The target is a GlcG protein from an unclassified Nocardioides, possibly just one domain of it. The site spans helical surfaces and the C-terminal tail of the chain shown.

Target sequence: MLDSGGHLIVAERSDASPIGRFEIARGKAYGALALGMNSRAIMERSEVQPQFVASATAALDGRVIPVPGGVLLDDRNGRLVGAVGVSGDTSDNDESVAMEAIAAVGFIPRGAGT

Starting antibody Fv: VH: QVQLQESGPGLVAPSQSLSITCTVSGFSLTKSAVNWVRQPPGKGLEWLGMIFKGGTTMYNSALKSRLSISKDNSKSQVFLKMNSLHTDDTARYYCARNGSYSSLYWGQGTTLTVSS VL: DIVLTQSPASLSASVGETVTITCRASGNIYNYFAWYQQKQGKSPQLLVYSASNLADGVPSRFSGSGSGTQYSLKINSLQPEDFGSYYCQHGQYFPLTFGGGTKLEIK

The two are predicted to dock like this:
């Protein structure tokens, strides 16, 4: 979980997960913050503008993972407060876990219940 | 094929309770969220609430005190319960699976009439 | 709550005409936006998701556009089977809300 400035608030990893999953989850969240859209939307943008997404990824030191699982969160007033990144399952499952977790603690996931 | 089928009592008296069952097939309730939406006769659509794949519920705050959503993953069923029915609750009730970008794939709907 | 203001409320057009339905959101919904067609006595059917993506099986004469707070559905070369009601929907904030609907009647 990252704050709106891209700083780590909390990370959680299972004992059996591969080492690179933290970096993938963080990259999903960081890329979403930096580009102002969930990592699913970044993936869809890469399908029509791959050179932009590659250039943005390079400018951000590789901290963009353009597959579902990075979700922006707003407060109840619609103010962006951070992002959650999830890795370890299919990208669709990673995204839905992130959205439910955000909603369960009283924040608004971008894409409310996808 | 993805399908949602609602079943309910059809006719209920005011002040009583409603229970509607949504039976799903072609997808798993452990992988997808389900919404409830109603439509009064000749009128627009009103979202009632949803249940996430992990069991977290969200309700329309206007109706929250009267609503309960639950599910049984093993039976592929989602349940809507509503207490203290009014004649204004007369509507067609739908369950709907979430699609991409919070879009909805709808069941056939079931009609509830609240009348003395 | 996000209010979706859909216009027009009703519309009458001839086969072969092009029609546009608009939907304005009371706040930014970041393209978490869909259009539905509902024929009388039937459930709503998804036409467009994410503002501009056609759902599977939807004819290419339908197109969605817009971003932020302004969204449109365009139907080119109107066919007899296109009559019915149309609803916009946002899915960004709780509660999910719908536009008031547009009843499309074919002359």
């Amino acid at each position: 979980m990252l704050d709106s400035g891209g700083h780590l608030i909390v990370a959680e990893r299972s004992d059996a997960s591969p080492i690179g999953r933290f970096e993938i989850a963080r990259g999903k969240a960081y890329g979403a913050l930096a580009l102002g859209m969930n990592s699913r939307a970044i993936m869809e943008r890469s399908e029509v503008q791959p050179q932009f997404v590659a250039s943005a990824t390079a400018a951000l030191d590789g901290r963009v993972i353009p597959v579902p699982g990075g979700v922006l969160l707003d407060d109840r007033n619609g103010r962006l407060v951070g992002a959650v990144g999830v890795s370890g399952d299919t990208s669709d499952n990673d995204e839905s876990v992130a959205m439910e977790a955000i909603a369960a603690v009283g924040f608004i996931p971008r894409g409310a219940g996808t | 094929q993805v399908q949602l089928q609602e079943s309910g009592p059809g006719l209920v008296a005011p002040s009583q309770s409603l229970s509607i069952t949504c039976t799903v097939s072609g997808f798993s309730l452990t992988k997808s969220a389900v919404n409830w939406v109603r439509q009064p006769p000749g009128k627009g659509l009103e979202w009632l609430g949803m249940i996430f794949k992990g069991g977290t519920t969200m309700y329309n705050s206007a109706l929250k005190s009267r609503l309960s959503i639950s599910k049984d993953n093993s039976k592929s069923q989602v349940f809507l319960k509503m207490n203290s029915l009014h004649t204004d609750d007369t509507a067609r009730y739908y369950c709907a699976r979430n699609g991409s970008y919070s879009s909805l794939y709808w069941g056939q709907g079931t009609t509830l009439t609240v009348s003395s | 709550d996000i209010v979706l203001t859909q216009s027009p409320a009703s519309l009458s057009a001839s086969v072969g005409e092009t029609v546009t339905i608009t939907c304005r959101a009371s706040g930014n919904i970041y393209n978490y936006f869909a259009w539905y067609q509902q024929k009388q006595g039937k459930s709503p059917q998804l036409l467009v998701y994410s503002a501009s993506n056609l759902a599977d099986g939807v004819p290419s004469r339908f197109s969605g556009s817009g971003s932020g707070t302004q969204y449109s559905l365009k139907i080119n070369s109107l066919q007899p089977e296109d009559f019915g009601s149309y609803y916009c929907q946002h899915g960004q904030y709780f509660p999910l809300t719908f536009g008031g609907g547009t009843k499309l009647e074919i002359k």

Numbering is sequential along each chain. Binder residues are marked VH or VL, and all others belong to the target. Every structure and binding effect here is a computational prediction, not a measurement.

## Candidate 1

With VL N53K and VL G91E, is binding tightened or loosened?

Tightened, the prediction suggests. In CDR-L2, the asparagine has no lasting contact, while lysine just reaches target E44 and E47, whose negative charges may suit it. In CDR-L3, VL E91 keeps glycine's backbone hydrogen bond to A112 and adds packing there. The pose also shifts, so neither mutation earns sole credit. Both are carried forward.

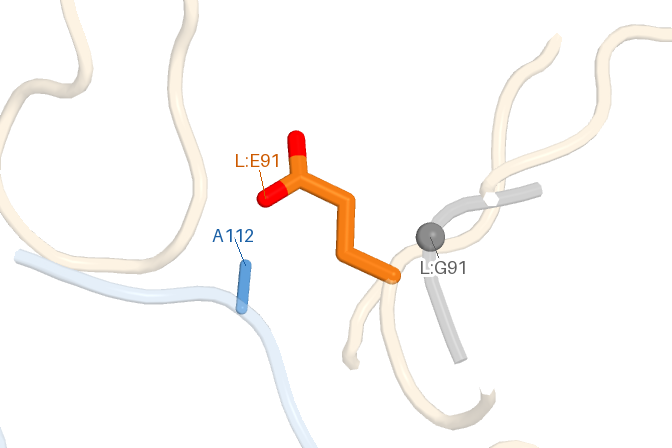
VL G91E beside target A112, with the old side chain gray, the new one orange and the target blue. The close-ups each come from a single predicted structure, whose polar contacts are dashed; the discussion ignores those that don't recur across predictions.

## Candidate 2

Should I worry that VH N98I, VH G99L, VL E91G and VL Q92R might harm binding?

Yes, binding is predicted to worsen. In CDR-H3, VH I98 cannot make asparagine's hydrogen bond to the G113 backbone, and VH L99 only grazes the tail. VL G91 gives up packing on A112, while VL R92 brings a positive charge near target R110, which may repel it. None is kept.

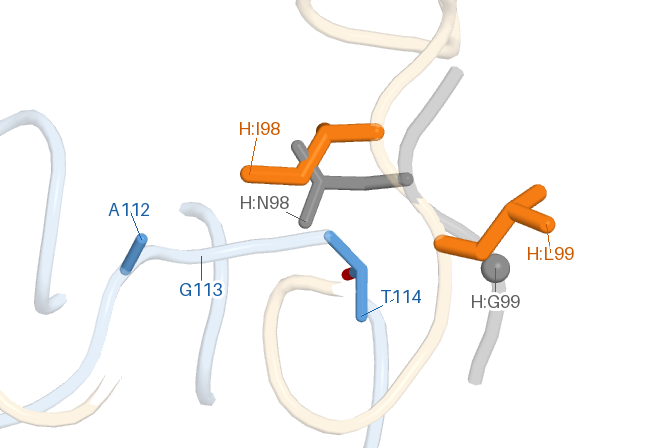
VH N98I and VH G99L with target A112, G113 and T114.

## Candidate 3

After VH A33N and VH F52W, does the binder attach better than before?

Yes, it is predicted to attach better. The mutated residues' contacts do not explain why: VH N33 in CDR-H1 still skims T114, and VH W52 in CDR-H2 covers M99, E100 and A103 as phenylalanine does. The shifted pose may help by bringing VL Y30 and VL Y32 against R110. Both mutations join the best design so far.

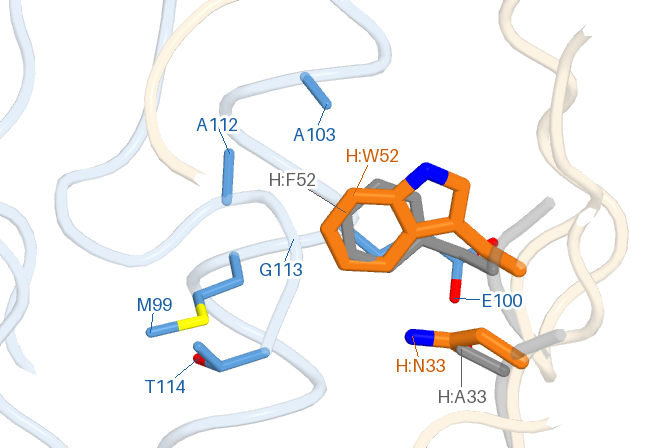
VH F52W and VH A33N with target M99, E100, A103 and T114.

## Candidate 4

Do VH N98R and VL Y93N tighten or loosen binding?

They loosen it, as modelled. VL Y93 in CDR-L3 hydrogen-bonds to D74 and rests against D74, G78 and I108, whereas the smaller asparagine only brushes I108 and A112. VH R98 loses the bond to the G113 backbone. Either loss could contribute, and both mutations are dropped.

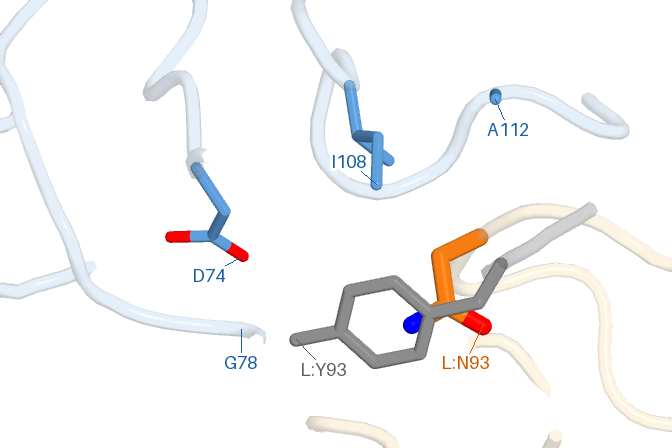
VL Y93N with target D74, G78, I108 and A112.

## Candidate 5

Is there reason to worry about VH T56V and VL F94L?

Yes, predicted binding worsens sharply. Valine resembles threonine in shape but lacks its hydroxyl, so this CDR-H2 position loses its side-chain hydrogen bond to E100 and keeps only the backbone one. VL L94 in CDR-L3 retains contact with A112 and adds I108. Elsewhere, VL Y30 and VL Y32 stop packing against R110. The missing hydroxyl is a plausible cause, though not isolated here. Neither mutation stays.

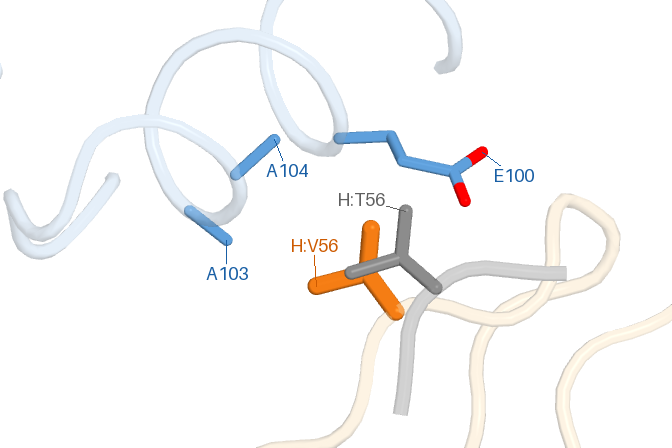
VH T56V with target E100, A103 and A104.

## Candidate 6

Could you say whether the binder attaches better after VH S100I, VL Y30M, VL Y32D and VL L96F?

It is predicted to attach far less well. Both CDR-L1 tyrosines lie against R110, but in the shifted pose VL M30 meets M37 and VL D32 hardly reaches G111. Aromatic rings pair well with arginine, so their removal probably matters. VL F96 trades G113 for A112, and VH I100 remains peripheral. The best design so far stands.

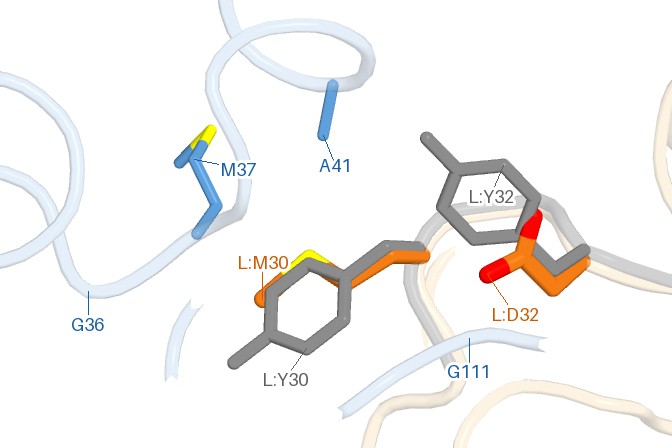
VL Y32D and VL Y30M with target G36, M37, A41 and G111, the old binder overlaid on the new pose.

## Candidate 7

With VH T56S, VL K53N, VL E91G and VL Q92R, is binding tighter or looser?

Much looser, according to the prediction. This candidate cannot be placed reliably on the target, so its contacts are unknown. In the best design so far, VH T56 bonds to E100, VL K53 forms a salt bridge with E44, and VL E91 and VL Q92 hold the tail's backbone. Disturbing all of these together may be too much. None is adopted.

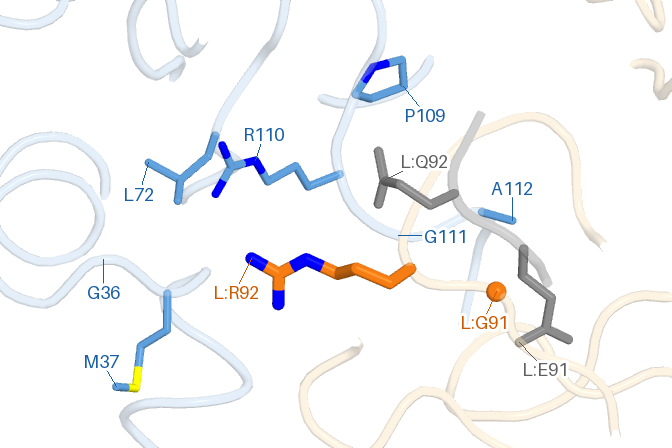
VL Q92R and VL E91G with target P109, R110, G111 and A112.

## Candidate 8

Should I be concerned about VH W52F, VH N98T, VH S102R and VH L104F?

No, they are expected to enhance binding. Their own contacts offer little explanation: VH F52 keeps E100 and A103 but loses M99, VH T98 loses the G113 hydrogen bond, VH R102 still only grazes the tail, and VH F104 stays off the interface. The benefit may come indirectly through CDR-H3, where VH G99 gains a backbone bond to T114 and VH Y101 bonds to and packs against E44. All four are carried forward.

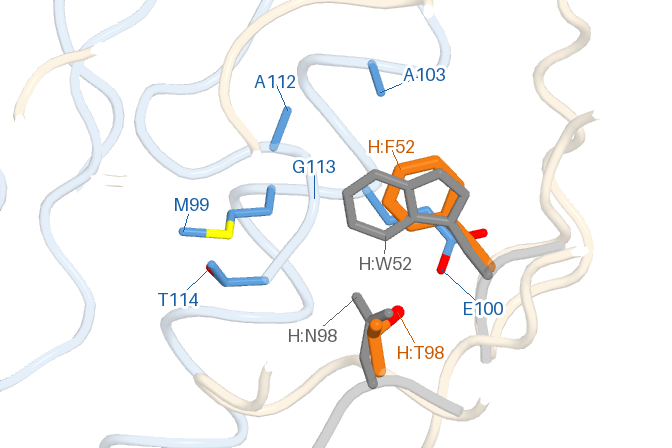
VH W52F and VH N98T with target M99, E100, A103, G113 and T114.

## Candidate 9

After VH K53R, VH Y101G, VL F94W and VL L96A, does the binder attach better?

No, its computed attachment is far weaker. Glycine removes the ring that VH Y101 lays against R40 and E44, and the short VL A96 no longer reaches G113. As the pose shifts, VH R53 in CDR-H2 bonds to N93 instead of S96, and VL W94 moves from A112 to I108. Lost packing is a likely cost. All four are discarded.

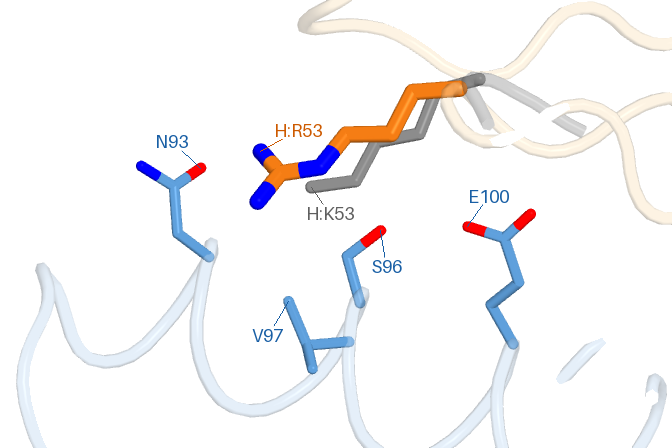
VH K53R with target N93, S96, V97 and E100.

## Candidate 10

Is binding tightened or loosened by VH G54F, VH T98Y, VL K53N and VL F94Y?

Greatly loosened, in the prediction. Each new ring adds packing: VH F54 against S96, V97 and E100, VH Y98 against A112 and G113, and VL Y94 against P109. Yet VL N53 loses the E44 salt bridge, and in the shifted pose VH Y101 leaves R40 and VH G99 releases T114. The added bulk may displace more useful contacts. None is retained.

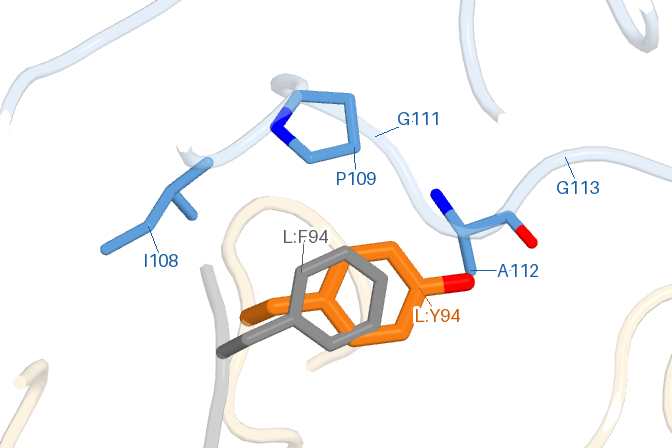
VL F94Y with target I108, P109 and A112, the old binder overlaid on the new pose.

## Candidate 11

Need I worry about binding after VH Y101M and VL Y32H?

Yes, it is predicted to become much worse. VH M101 keeps none of tyrosine's contacts with R40, E44 and T114. VL H32 loses the hydrogen bond to N38 and the packing on R110, and just skims G111. Tyrosine's combination of a broad ring and a distant hydroxyl may matter at either position or both. The tyrosines stay.

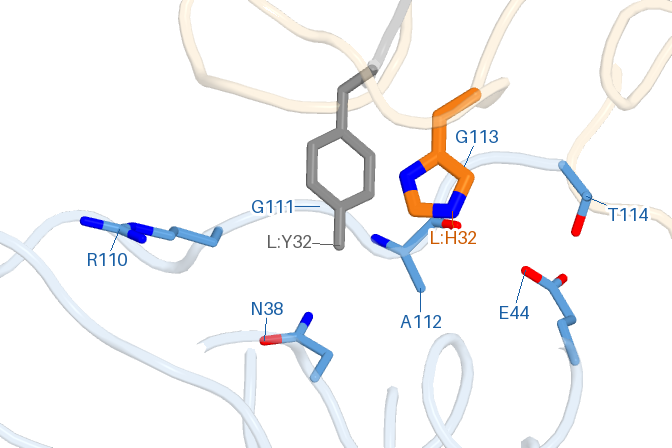
VL Y32H with target N38, R110 and G111.

## Candidate 12

Could you say whether VH F52H, VH G54K, VH Y101H and VL K53N make the binder attach better?

It is expected to attach far less well. VH K54 gains a salt bridge to E100, but its backbone bond to that residue disappears, as do those of VH G55 and VH T56. VH H52 loses A103, VH H101 has no stable contact, and VL N53 gives up the E44 salt bridge. The new charge pair apparently cannot compensate. The best design so far is unchanged.

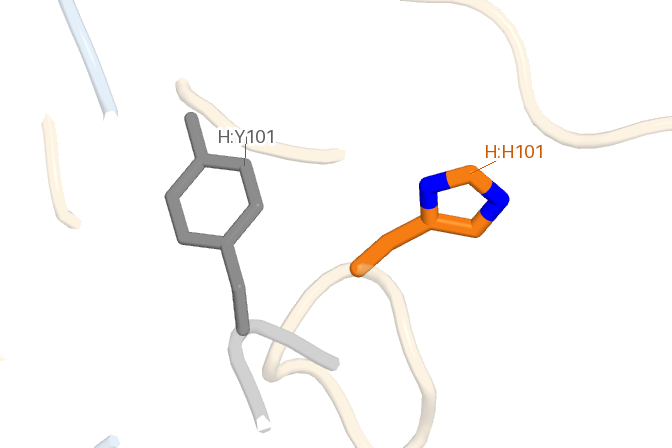
VH Y101H, the old binder overlaid on the new pose, with no target residue near enough to draw.

## Candidate 13

With VL Y30R and VL F94L, does binding tighten or loosen?

It is predicted to loosen. VL R30 lies against M37 instead of R110, perhaps because the two arginines repel, and VL L94 exchanges A112 for I108. Across the interface, VH Y101 loses its hold on E44. Neither mutation is kept.

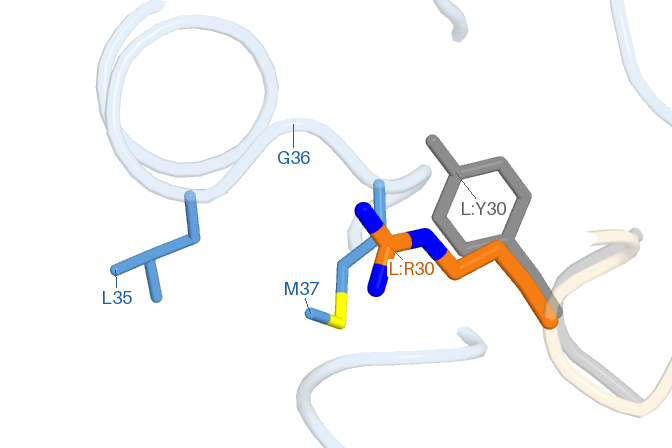
VL Y30R with target L35, G36 and M37, the old binder overlaid on the new pose.

## Candidate 14

Should VH G55N, VH Y101I, VL Y32S and VL E91N worry me?

Yes, modelled binding weakens. Neither VH I101 nor VL S32 holds a lasting contact in place of its tyrosine, and the pose shifts. VL N91 loses the backbone bonds to A112 and G113, while VH N55 in CDR-H2 preserves the backbone bond to E100. A poorer grip on the tail probably contributes. All four are set aside.

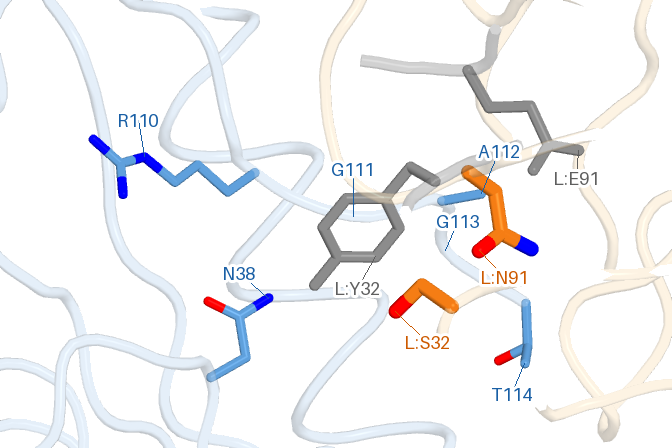
VL E91N and VL Y32S with target N38 and R110 through T114.

## Candidate 15

After VH R102L and VL Y30D, does the binder attach better than before?

No, it attaches far less well in the prediction. VH L102 grazes the tail just as arginine does. VL D30 leaves R110 and only brushes G36, M37 and A41, suggesting that an opposite charge is no substitute for the ring. VH Y101 also loses its bond to E44, so the effect reaches beyond CDR-L1. Both mutations are dropped.

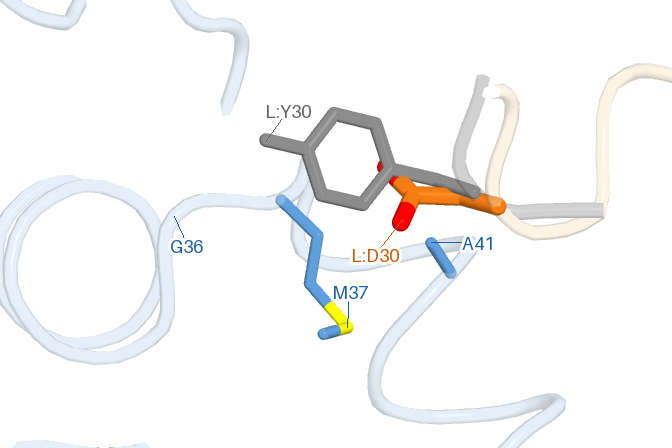
VL Y30D with target G36, M37 and A41, the old binder overlaid on the new pose.

## The resulting design

Candidate 8 is the overall best, with a confidently modelled interface and far better predicted binding than the start. It carries VH A33N, VH N98T, VH S102R, VH L104F, VL N53K and VL G91E.

Final sequence: VH: QVQLQESGPGLVAPSQSLSITCTVSGFSLTKSNVNWVRQPPGKGLEWLGMIFKGGTTMYNSALKSRLSISKDNSKSQVFLKMNSLHTDDTARYYCARTGSYRSFYWGQGTTLTVSS VL: DIVLTQSPASLSASVGETVTITCRASGNIYNYFAWYQQKQGKSPQLLVYSASKLADGVPSRFSGSGSGTQYSLKINSLQPEDFGSYYCQHEQYFPLTFGGGTKLEIK

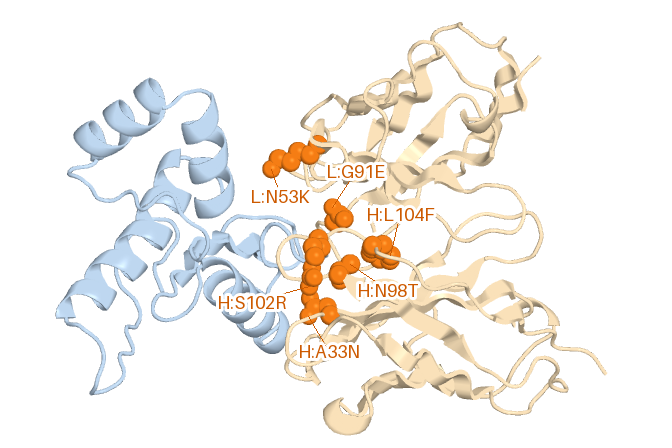
The final complex, with the target pale blue, the binder pale orange and side chains that differ from the start as orange spheres.

The predictions favor a binder that holds the target's tail and the helices beside it together. At E100, they favor the backbone bonds of VH G54, VH G55 and VH T56, along with that threonine's hydroxyl. Nearby, VH 52 suits a large hydrophobic ring, phenylalanine or tryptophan, and VH K53 bonds to S96. At E44, they favor tyrosine at VH 101 and a positive lysine at VL 53.

Along the tail, they favor tyrosines at VL 30 and VL 32 against R110, another at VL 93 spanning D74 and I108, and hydrophobic VL F94 and VL L96 over A112 and G113. VL E91, VL Q92 and the CDR-H3 backbone supply hydrogen bonds to the tail's backbone.

They disfavor replacing those tyrosines, putting positive charge near R110, and adding bulk or charge at the expense of existing bonds. Because every candidate combines mutations, each preference for a single position remains an inference.